Antibody variants against the Streptococcus helicase BlpT

The target is helicase BlpT from Streptococcus, and the sequence used here may be a single domain of it. The site is a mostly helical surface, with adjoining loops, that mixes charged and nonpolar side chains.

Target sequence: MNTVLFQARANRLIEDVLKAFQLDKRGTMDELRLEKHLQEILQVLNESTDINRLTIRLEKFYQNASFLIGLGDVQLSEATKRAWRAYDQFHYDQVKPKLLLHGNTRLG

The binder is an antibody Fv, made of heavy and light variable domains.

Starting design: VH: EVQLVESGGGLVQPGGSLRLSCAASGFTFSSYAMNWVRQAPGKGLEWVSWISEAGLRTYYADSVKGRFTISRDNAKNSLSLQMNSLRDEDTAVYYCARDIEDEDKLGLDVWGQGTTVTVSS VL: DIQMTQSPSSVSASVGDRVTITCRASQGKYIVVAWYQQKPGKAPKFLIYALTELDSGVPSRFSGSGSGTDFTLTISSLQPEDFATYYCLQLFSRPFTFGGGTKVEIK

In silico complex, binder last:
């Protein structure tokens, strides 16, 4: 996937998650943290020109967001779950392979 | 063959309502997001609205937000646009368009032939 | 929101001429642009996706380029069937936005 398509697809998918999540959130601390992670990665997607650095930032975002969704006090509507599954599939198909090509990742 | 066919256009007075439909065939409708795009007489294209594959997420142009509602019925392969509080500036040909997003392609790849909405006193 | 400024609004040209159409995005660094051709009374036709990639069946005389906020569509040798109106569309962020269009007319 060329760099322009990669960034545009990531941006659209994460925008979908943020917009859906903002309609449903109750305002718990973990929901505010998830919203902040979504907002921060969208800023990175609008500013970054380095695909290697972007890929690392997306992996860090993914680990943080997945942790909150799985174990945090976060409630997702069906709309937000579908948007997240769409990004999750993109992350598996497009982000994870790029990390493997650049060697071992230590994102935690 | 992949086809989109719009219907439901017509003449309506300002403040009135109209419901547009778009019938899809030749592809798995539920696998694609969908768009409405309009074109006023002698003017350019204006994106109007978007709806996700399952119909759970929507976006609208500011010019129609609060007045128009996009919806879909995947069992009937049908896209709809409910237009309320119509204004003279809503006069246009309305197109439905298939949203393609895969690893190699991003765009509005299949369009209907359009249905005309005229808002006139 | 991202606005797309397209120029020129029209161009008069002869068969065989090279025609260049530009779009500029109001903001962003990784704007994704598609290009569409529209003939009178017809729906738009998908020409170019991802800045430079021709859709299936589009003649090789069409090419796209650009980066950042500046994008071009070029017709290297205009043919009779190319007289139409051309639109850019940004697909980076919703709301999606079209350029104002460029009408390519016979001189």
């Amino acid at each position: 996937m060329n760099t322009v398509l990669f960034q545009a697809r990531a941006n659209r998918l994460i925008e979908d998650v943020l917009k859906a999540f903002q309609l449903d959130k109750r305002g718990t601390m973990d929901e505010l943290r998830l919203e902040k992670h979504l907002q921060e990665i969208l800023q990175v997607l609008n500013e970054s020109t380095d695909i290697n650095r972007l890929t690392i930032r997306l992996e860090k975002f993914y680990q943080n967001a997945s942790f909150l969704i799985g174990l945090g006090d976060v409630q997702l509507s069906e709309a937000t779950k579908r948007a997240w599954r769409a990004y999750d599939q993109f992350h598996y198909d497009q982000v994870k392979p790029k990390l493997l090509l650049h060697g071992n990742t230590r994102l935690g | 063959e992949v086809q989109l066919v719009e219907s439901g256009g017509g003449l309506v007075q300002p403040g009135g309502s109209l419901r547009l439909s778009c019938a899809a065939s030749g592809f798995t409708f539920s696998s694609y997001a969908m768009n409405w795009v309009r074109q006023a007489p002698g003017k350019g294209l204006e994106w109007v609205s978007w709806i996700s594959e399952a119909g759970l997420r929507t976006y609208y142009a500011d010019s129609v937000k609060g007045r128009f509602t996009i919806s879909r019925d995947n069992a009937k392969n049908s896209l709809s646009l409910q237009m309320n509080s119509l204004r003279d500036e809503d006069t246009a040909v309305y197109y439905c368009a298939r949203d393609i997003e895969d690893e190699d392609k991003l765009g509005l790849d299949v369009w209907g032939q359009g249905t005309t909405v005229t808002v006139s006193s | 929101d991202i606005q797309m400024t397209q120029s020129p609004s029209s161009v008069s040209a002869s068969v065989g001429d090279r025609v260049t159409i530009t779009c500029r995005a109001s903001q962003g660094k990784y704007i994704v642009v598609a290009w569409y051709q529209q003939k009178p009374g017809k729906a738009p036709k998908f020409l170019i996706y991802a800045l430079t990639e021709l859709d299936s069946g589009v003649p090789s005389r069409f090419s796209g380029s650009g980066s950042g906020t500046d994008f071009t569509l070029t017709i290297s040798s205009l043919q009779p069937e190319d007289f139409a109106t051309y639109y850019c569309l940004q697909l980076f962020s919703r709301p999606f936005t079209f350029g104002g269009g460029t009408k390519v007319e016979i001189k």

Structures and effects on binding are all computed predictions, and none is measured. Numbering runs sequentially along each chain and follows no antibody scheme. Binder residues are marked heavy or light. Each variant is built on and compared with the reference, the best design so far, which at first is the starting design.

1. Q: What happens with E to I at heavy position 103 and S to Y at light position 93? A: The pair is predicted to diminish binding greatly, so the reference stays. Heavy E103, in CDR-H3, hydrogen bonds to target Q94, and light S93, in CDR-L3, to target E15. Isoleucine's side chain cannot hydrogen bond, and tyrosine may be too large for serine's place. The variant has no reliable modelled pose, and either change could be responsible.

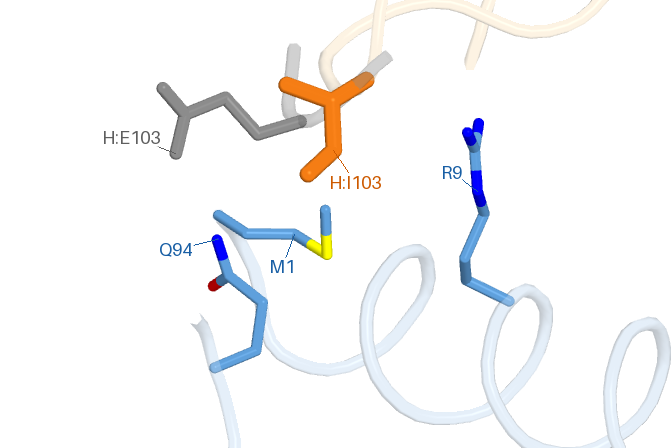
E to I at heavy position 103, with the old side chain gray, the new one orange and target M1, R9 and Q94 blue. Each close-up shows one of several predicted models, with close polar atoms joined by dashes; the text counts only contacts that most of the models share.

2. Q: What about L to P at light position 51 with R to E at light position 94? A: The predicted effect is strongly negative, and both are dropped. Light L51 rests against target V4, while light R94 forms a salt bridge with target D16 despite lying near target R12. The new contacts are uncertain, but glutamate could repel D16, and proline could distort CDR-L2.

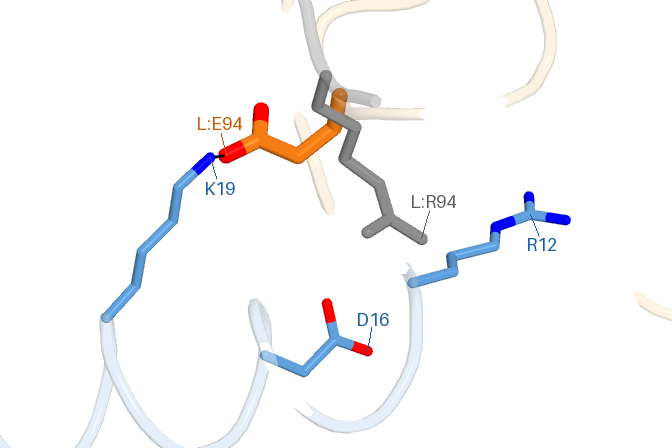
R to E at light position 94, with target R12, D16 and K19.

3. Q: How does L to W at heavy position 106 fare? A: It is predicted to diminish binding, so leucine stays. This CDR-H3 leucine lies against target L5 and R12. The larger tryptophan may not fit there, though the variant cannot be placed confidently enough to show it.

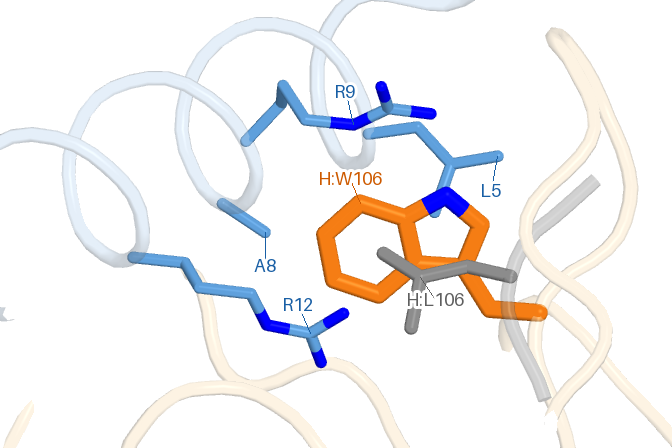
L to W at heavy position 106, with target L5, A8, R9 and R12.

4. Q: What follows from L to F at heavy position 56 and K to T at light position 29? A: Predicted binding is about the same, and neither is kept. Heavy F56 retains leucine's contact with target R82 but loses E78 and A79. Light K29 only grazes target N46 and E47, whereas threonine hydrogen bonds to the backbone of target N46 and S48 and touches E47 and T49. Elsewhere, heavy E103 loses its bond to target Q94, so gains and losses may cancel.

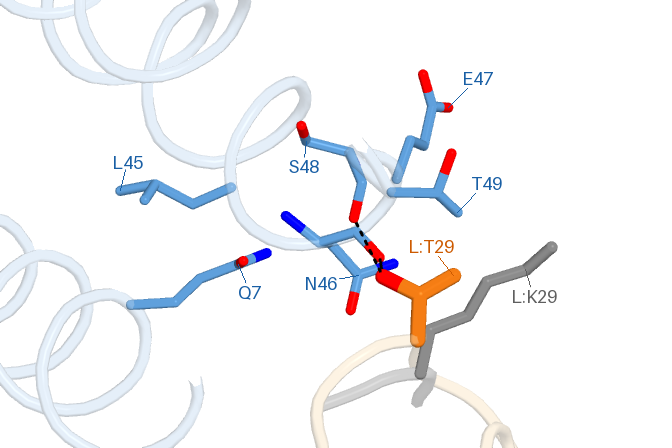
K to T at light position 29, with target N46, E47, S48 and T49.

5. Q: And L to F at heavy position 56 alone? A: The predicted effect is neutral, and the reference stands. Contact again narrows from target E78, A79 and R82 to R82 alone, suggesting that the exact packing of this CDR-H2 position matters little.

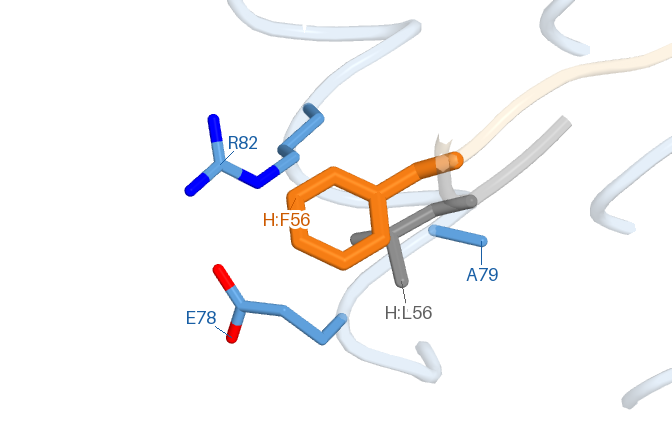
L to F at heavy position 56, with target E78, A79 and R82.

6. Q: What do D to G at heavy position 102 and L to K at heavy position 106 do? A: They are predicted to diminish binding sharply and are discarded. Heavy D102 only brushes target M1 and R9, but glycine could loosen the loop. Lysine puts a positive charge where leucine meets target L5 and the positive R12. With no dependable pose, both explanations remain inferences.

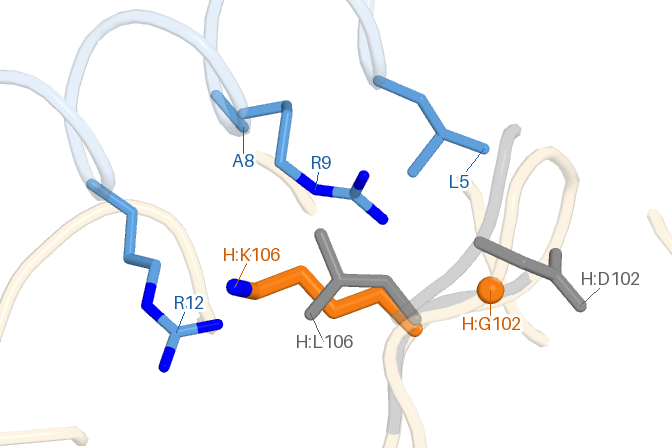
L to K at heavy position 106 and D to G at heavy position 102, with target L5, A8, R9 and R12.

7. Q: What about L to I at heavy position 106 with S to R at light position 93? A: The predicted effect is negative, and the reference is unchanged. Isoleucine branches closer to the backbone than leucine and may fit target L5 and R12 less well. Arginine complements target E15 in charge but may be too long to replace serine's hydrogen bond. The variant's placement is uncertain, and neither change is isolated.

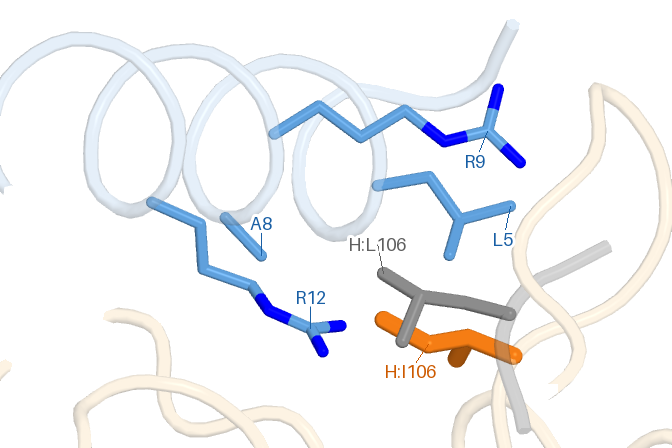
L to I at heavy position 106, with target L5, A8, R9 and R12.

8. Q: What happens with E to F at heavy position 101? A: This is predicted to boost binding greatly, and the variant becomes the reference. Glutamate forms salt bridges with target R9 and R12, whereas phenylalanine lies against both and reaches target L13. Arginine offers a flat guanidinium group and a hydrocarbon stem, so this patch plausibly suits an aromatic ring. Light R94 also gains packing against target R12, a hydrogen bond to its backbone and a salt bridge with target E15, while light F96 loses its packing against R12.

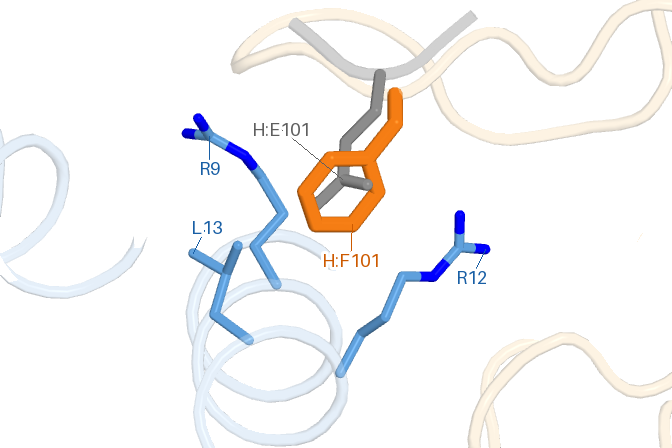
E to F at heavy position 101, with target R9, R12 and L13.

9. Q: How does E to F at heavy position 103 fare? A: It is predicted to diminish binding, so glutamate stays. Both side chains touch target M1, but the ring merely rests against target Q94, to which glutamate hydrogen bonds. A polar partner seems to suit this spot better.

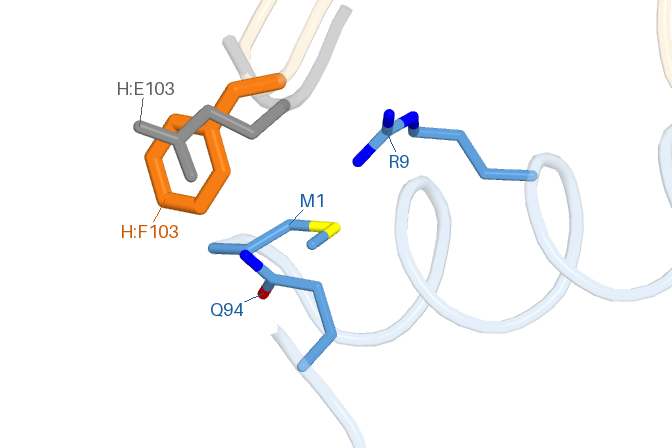
E to F at heavy position 103, with target M1, R9 and Q94.

10. Q: What follows from D to T at heavy position 102 and Y to N at light position 30? A: The predicted effect is positive, and both enter the reference. Heavy D102 hardly reaches target R9, while heavy T102 hydrogen bonds to it through its own backbone. In CDR-L1, tyrosine's packing against target Q7 and S48 gives way to asparagine's hydrogen bonds with the backbone of target L45 and S48. Either change, or both, could supply the gain.

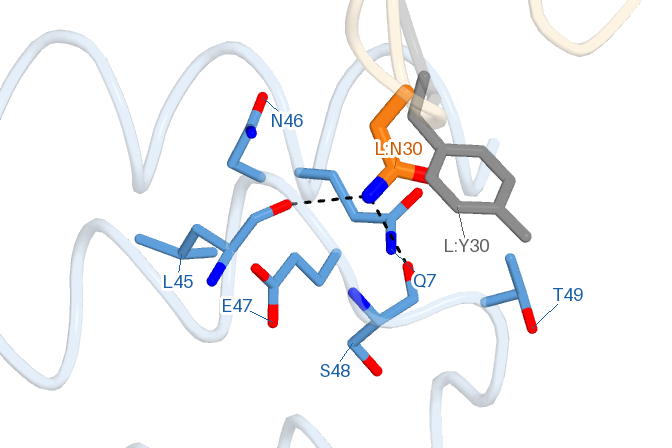
Y to N at light position 30, with target Q7, L45 and S48.

11. Q: What does N to I at light position 30 do? A: Its predicted effect is negative, and asparagine remains. Isoleucine touches target Q7 and T49 but gives up the bonds to the backbone of target L45 and S48. That exposed backbone appears to favor a small hydrogen-bonding side chain.

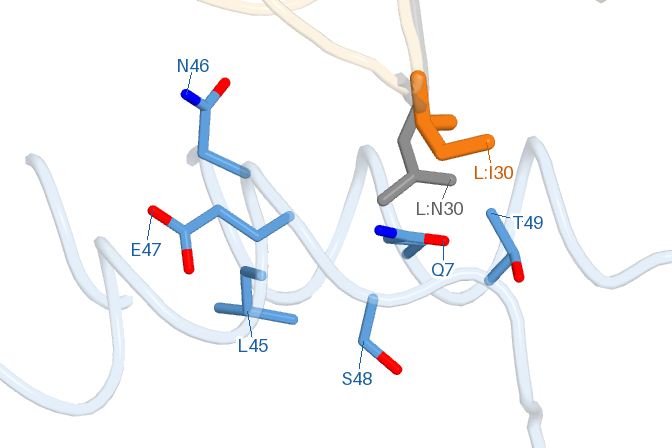
N to I at light position 30, with target Q7, L45, S48 and T49.

12. Q: What about R to I at heavy position 57? A: The change is predicted to boost binding and is carried forward. Arginine, in CDR-H2, forms a salt bridge with target D16 and touches target A79 and A83. Isoleucine instead sits against target D16, K19 and A20, and light N30 gains a hydrogen bond to target Q7. A compact nonpolar group may suit the alanine and the lysine's stem, while avoiding a positive charge near K19.

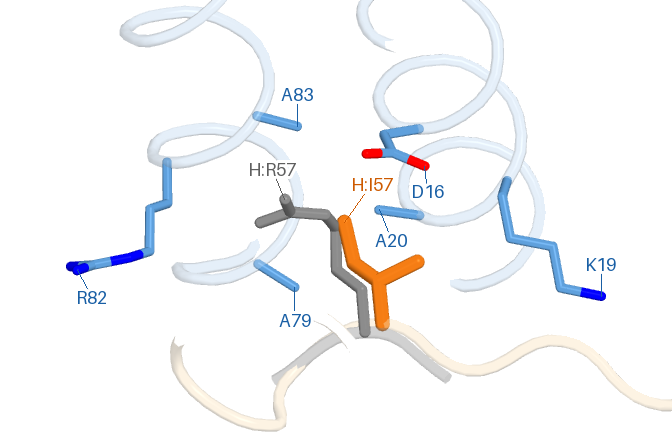
R to I at heavy position 57, with target D16, K19, A20, A79 and A83.

13. Q: What happens with F to W at light position 96? A: Predicted binding hardly moves, so phenylalanine stays. The larger ring packs against target R12, which phenylalanine now only skims. Heavy E103 gains contact with target M1, and light N30 loses its bond to target Q7. The added packing brings no evident net benefit.

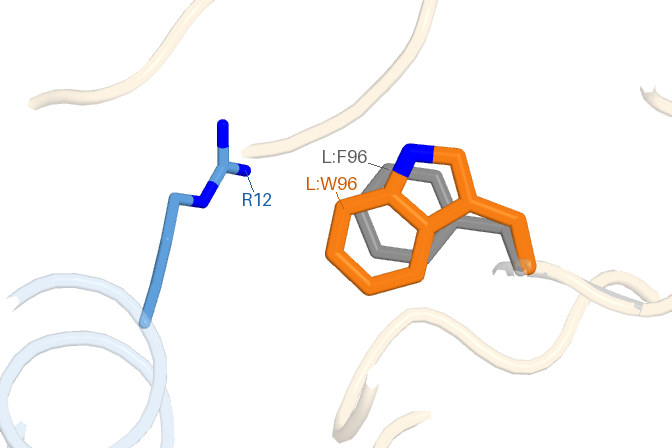
F to W at light position 96, with target R12.

14. Q: How do L to D at heavy position 56 and F to T at light position 92 fare? A: Together they leave predicted binding about level, and neither is adopted. Heavy D56 keeps contact with target A79, loses E78 and forms a salt bridge with R82. Light T92 keeps the backbone hydrogen bond to target N11 but loses the ring's packing against target A8, N11, L45 and N46. Light R94 also loses its backbone bond to target E15. The new salt bridge may offset these losses, or both changes may matter little.

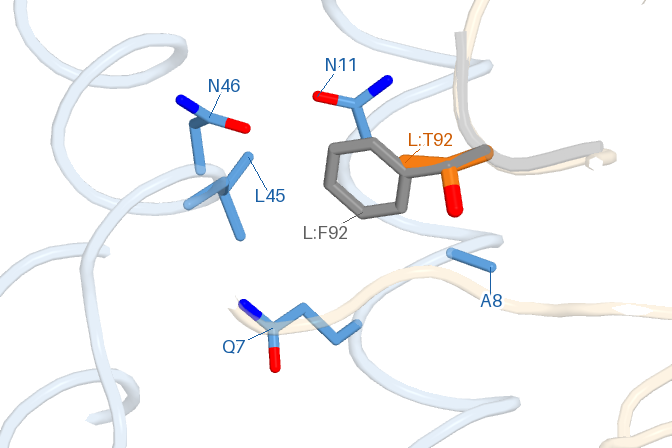
F to T at light position 92, with target A8, N11, L45 and N46.

15. Q: What does K to L at light position 29 do? A: No appreciable effect on binding is predicted, and lysine stays. Lysine touches target E47 and T49 and bonds backbone to backbone with target N46, while leucine keeps only T49. Light F92 gains contact with target Q7, but light N30 loses its bonds to the backbone of target L45, N46 and S48. The contacts do not explain why these losses cost so little.

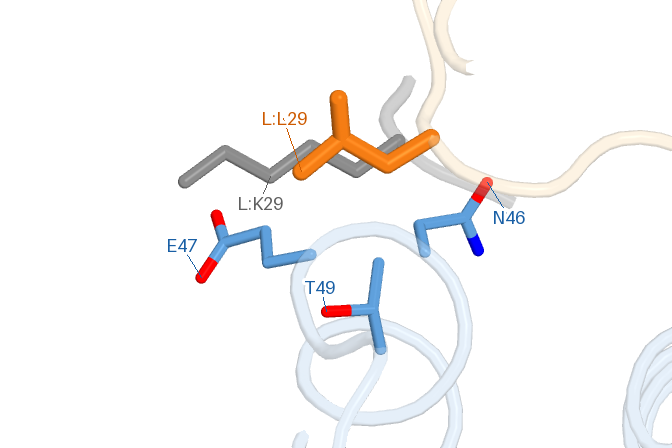
K to L at light position 29, with target N46, E47 and T49.

16. Q: What about D to W at heavy position 104? A: The predicted effect is neutral, and the reference is retained. Both side chains scarcely reach target L5, although heavy E103 gains contact with target M1. Tolerance of such different residues suggests a position at the margin of the interface.

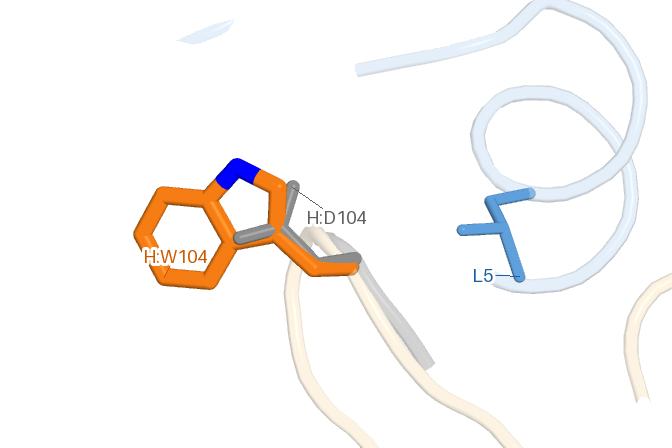
D to W at heavy position 104, with target L5.

The best design overall is variant 12, which is predicted to bind far better than the start. It carries R to I at heavy position 57, E to F at heavy position 101, D to T at heavy position 102 and Y to N at light position 30, and its interface is modelled with confidence.

Final design: VH: EVQLVESGGGLVQPGGSLRLSCAASGFTFSSYAMNWVRQAPGKGLEWVSWISEAGLITYYADSVKGRFTISRDNAKNSLSLQMNSLRDEDTAVYYCARDIFTEDKLGLDVWGQGTTVTVSS VL: DIQMTQSPSSVSASVGDRVTITCRASQGKNIVVAWYQQKPGKAPKFLIYALTELDSGVPSRFSGSGSGTDFTLTISSLQPEDFATYYCLQLFSRPFTFGGGTKVEIK

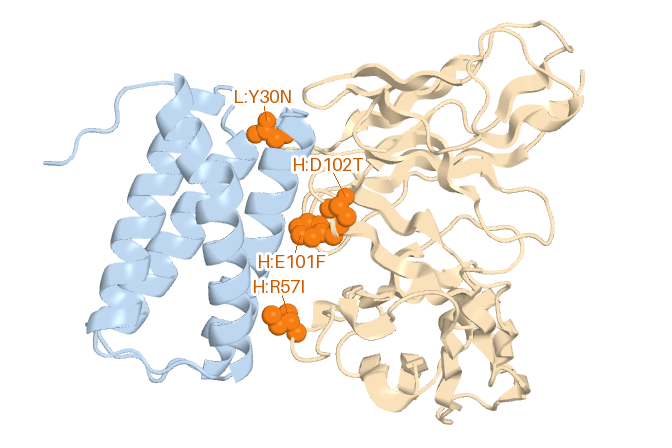
The whole final complex, with the target pale blue, the binder pale orange and the side chains that differ from the start as orange spheres.

Against this target, the predictions most clearly favor an aromatic ring at heavy 101, facing target R9, R12 and L13, and a compact nonpolar side chain at heavy 57, facing target D16, K19 and A20. Both outperform residues that form salt bridges. Elsewhere they favor polar groups: asparagine at light 30 for the target backbone around L45 and S48, which arrives together with threonine at heavy 102, and glutamate at heavy 103 for target Q94. The favored design also keeps heavy L106 against target L5, heavy D99 paired with target R12, and light S93 and R94 beside target E15 and D16.

The predictions disfavor tryptophan at heavy 106, phenylalanine at heavy 103 and isoleucine at light 30. On the weaker evidence of paired changes, they also argue against lysine or isoleucine at heavy 106, large residues at light 93, glutamate at light 94 and proline at light 51. The changes tried at heavy 56 and 104 and at light 29, 92 and 96 make little predicted difference.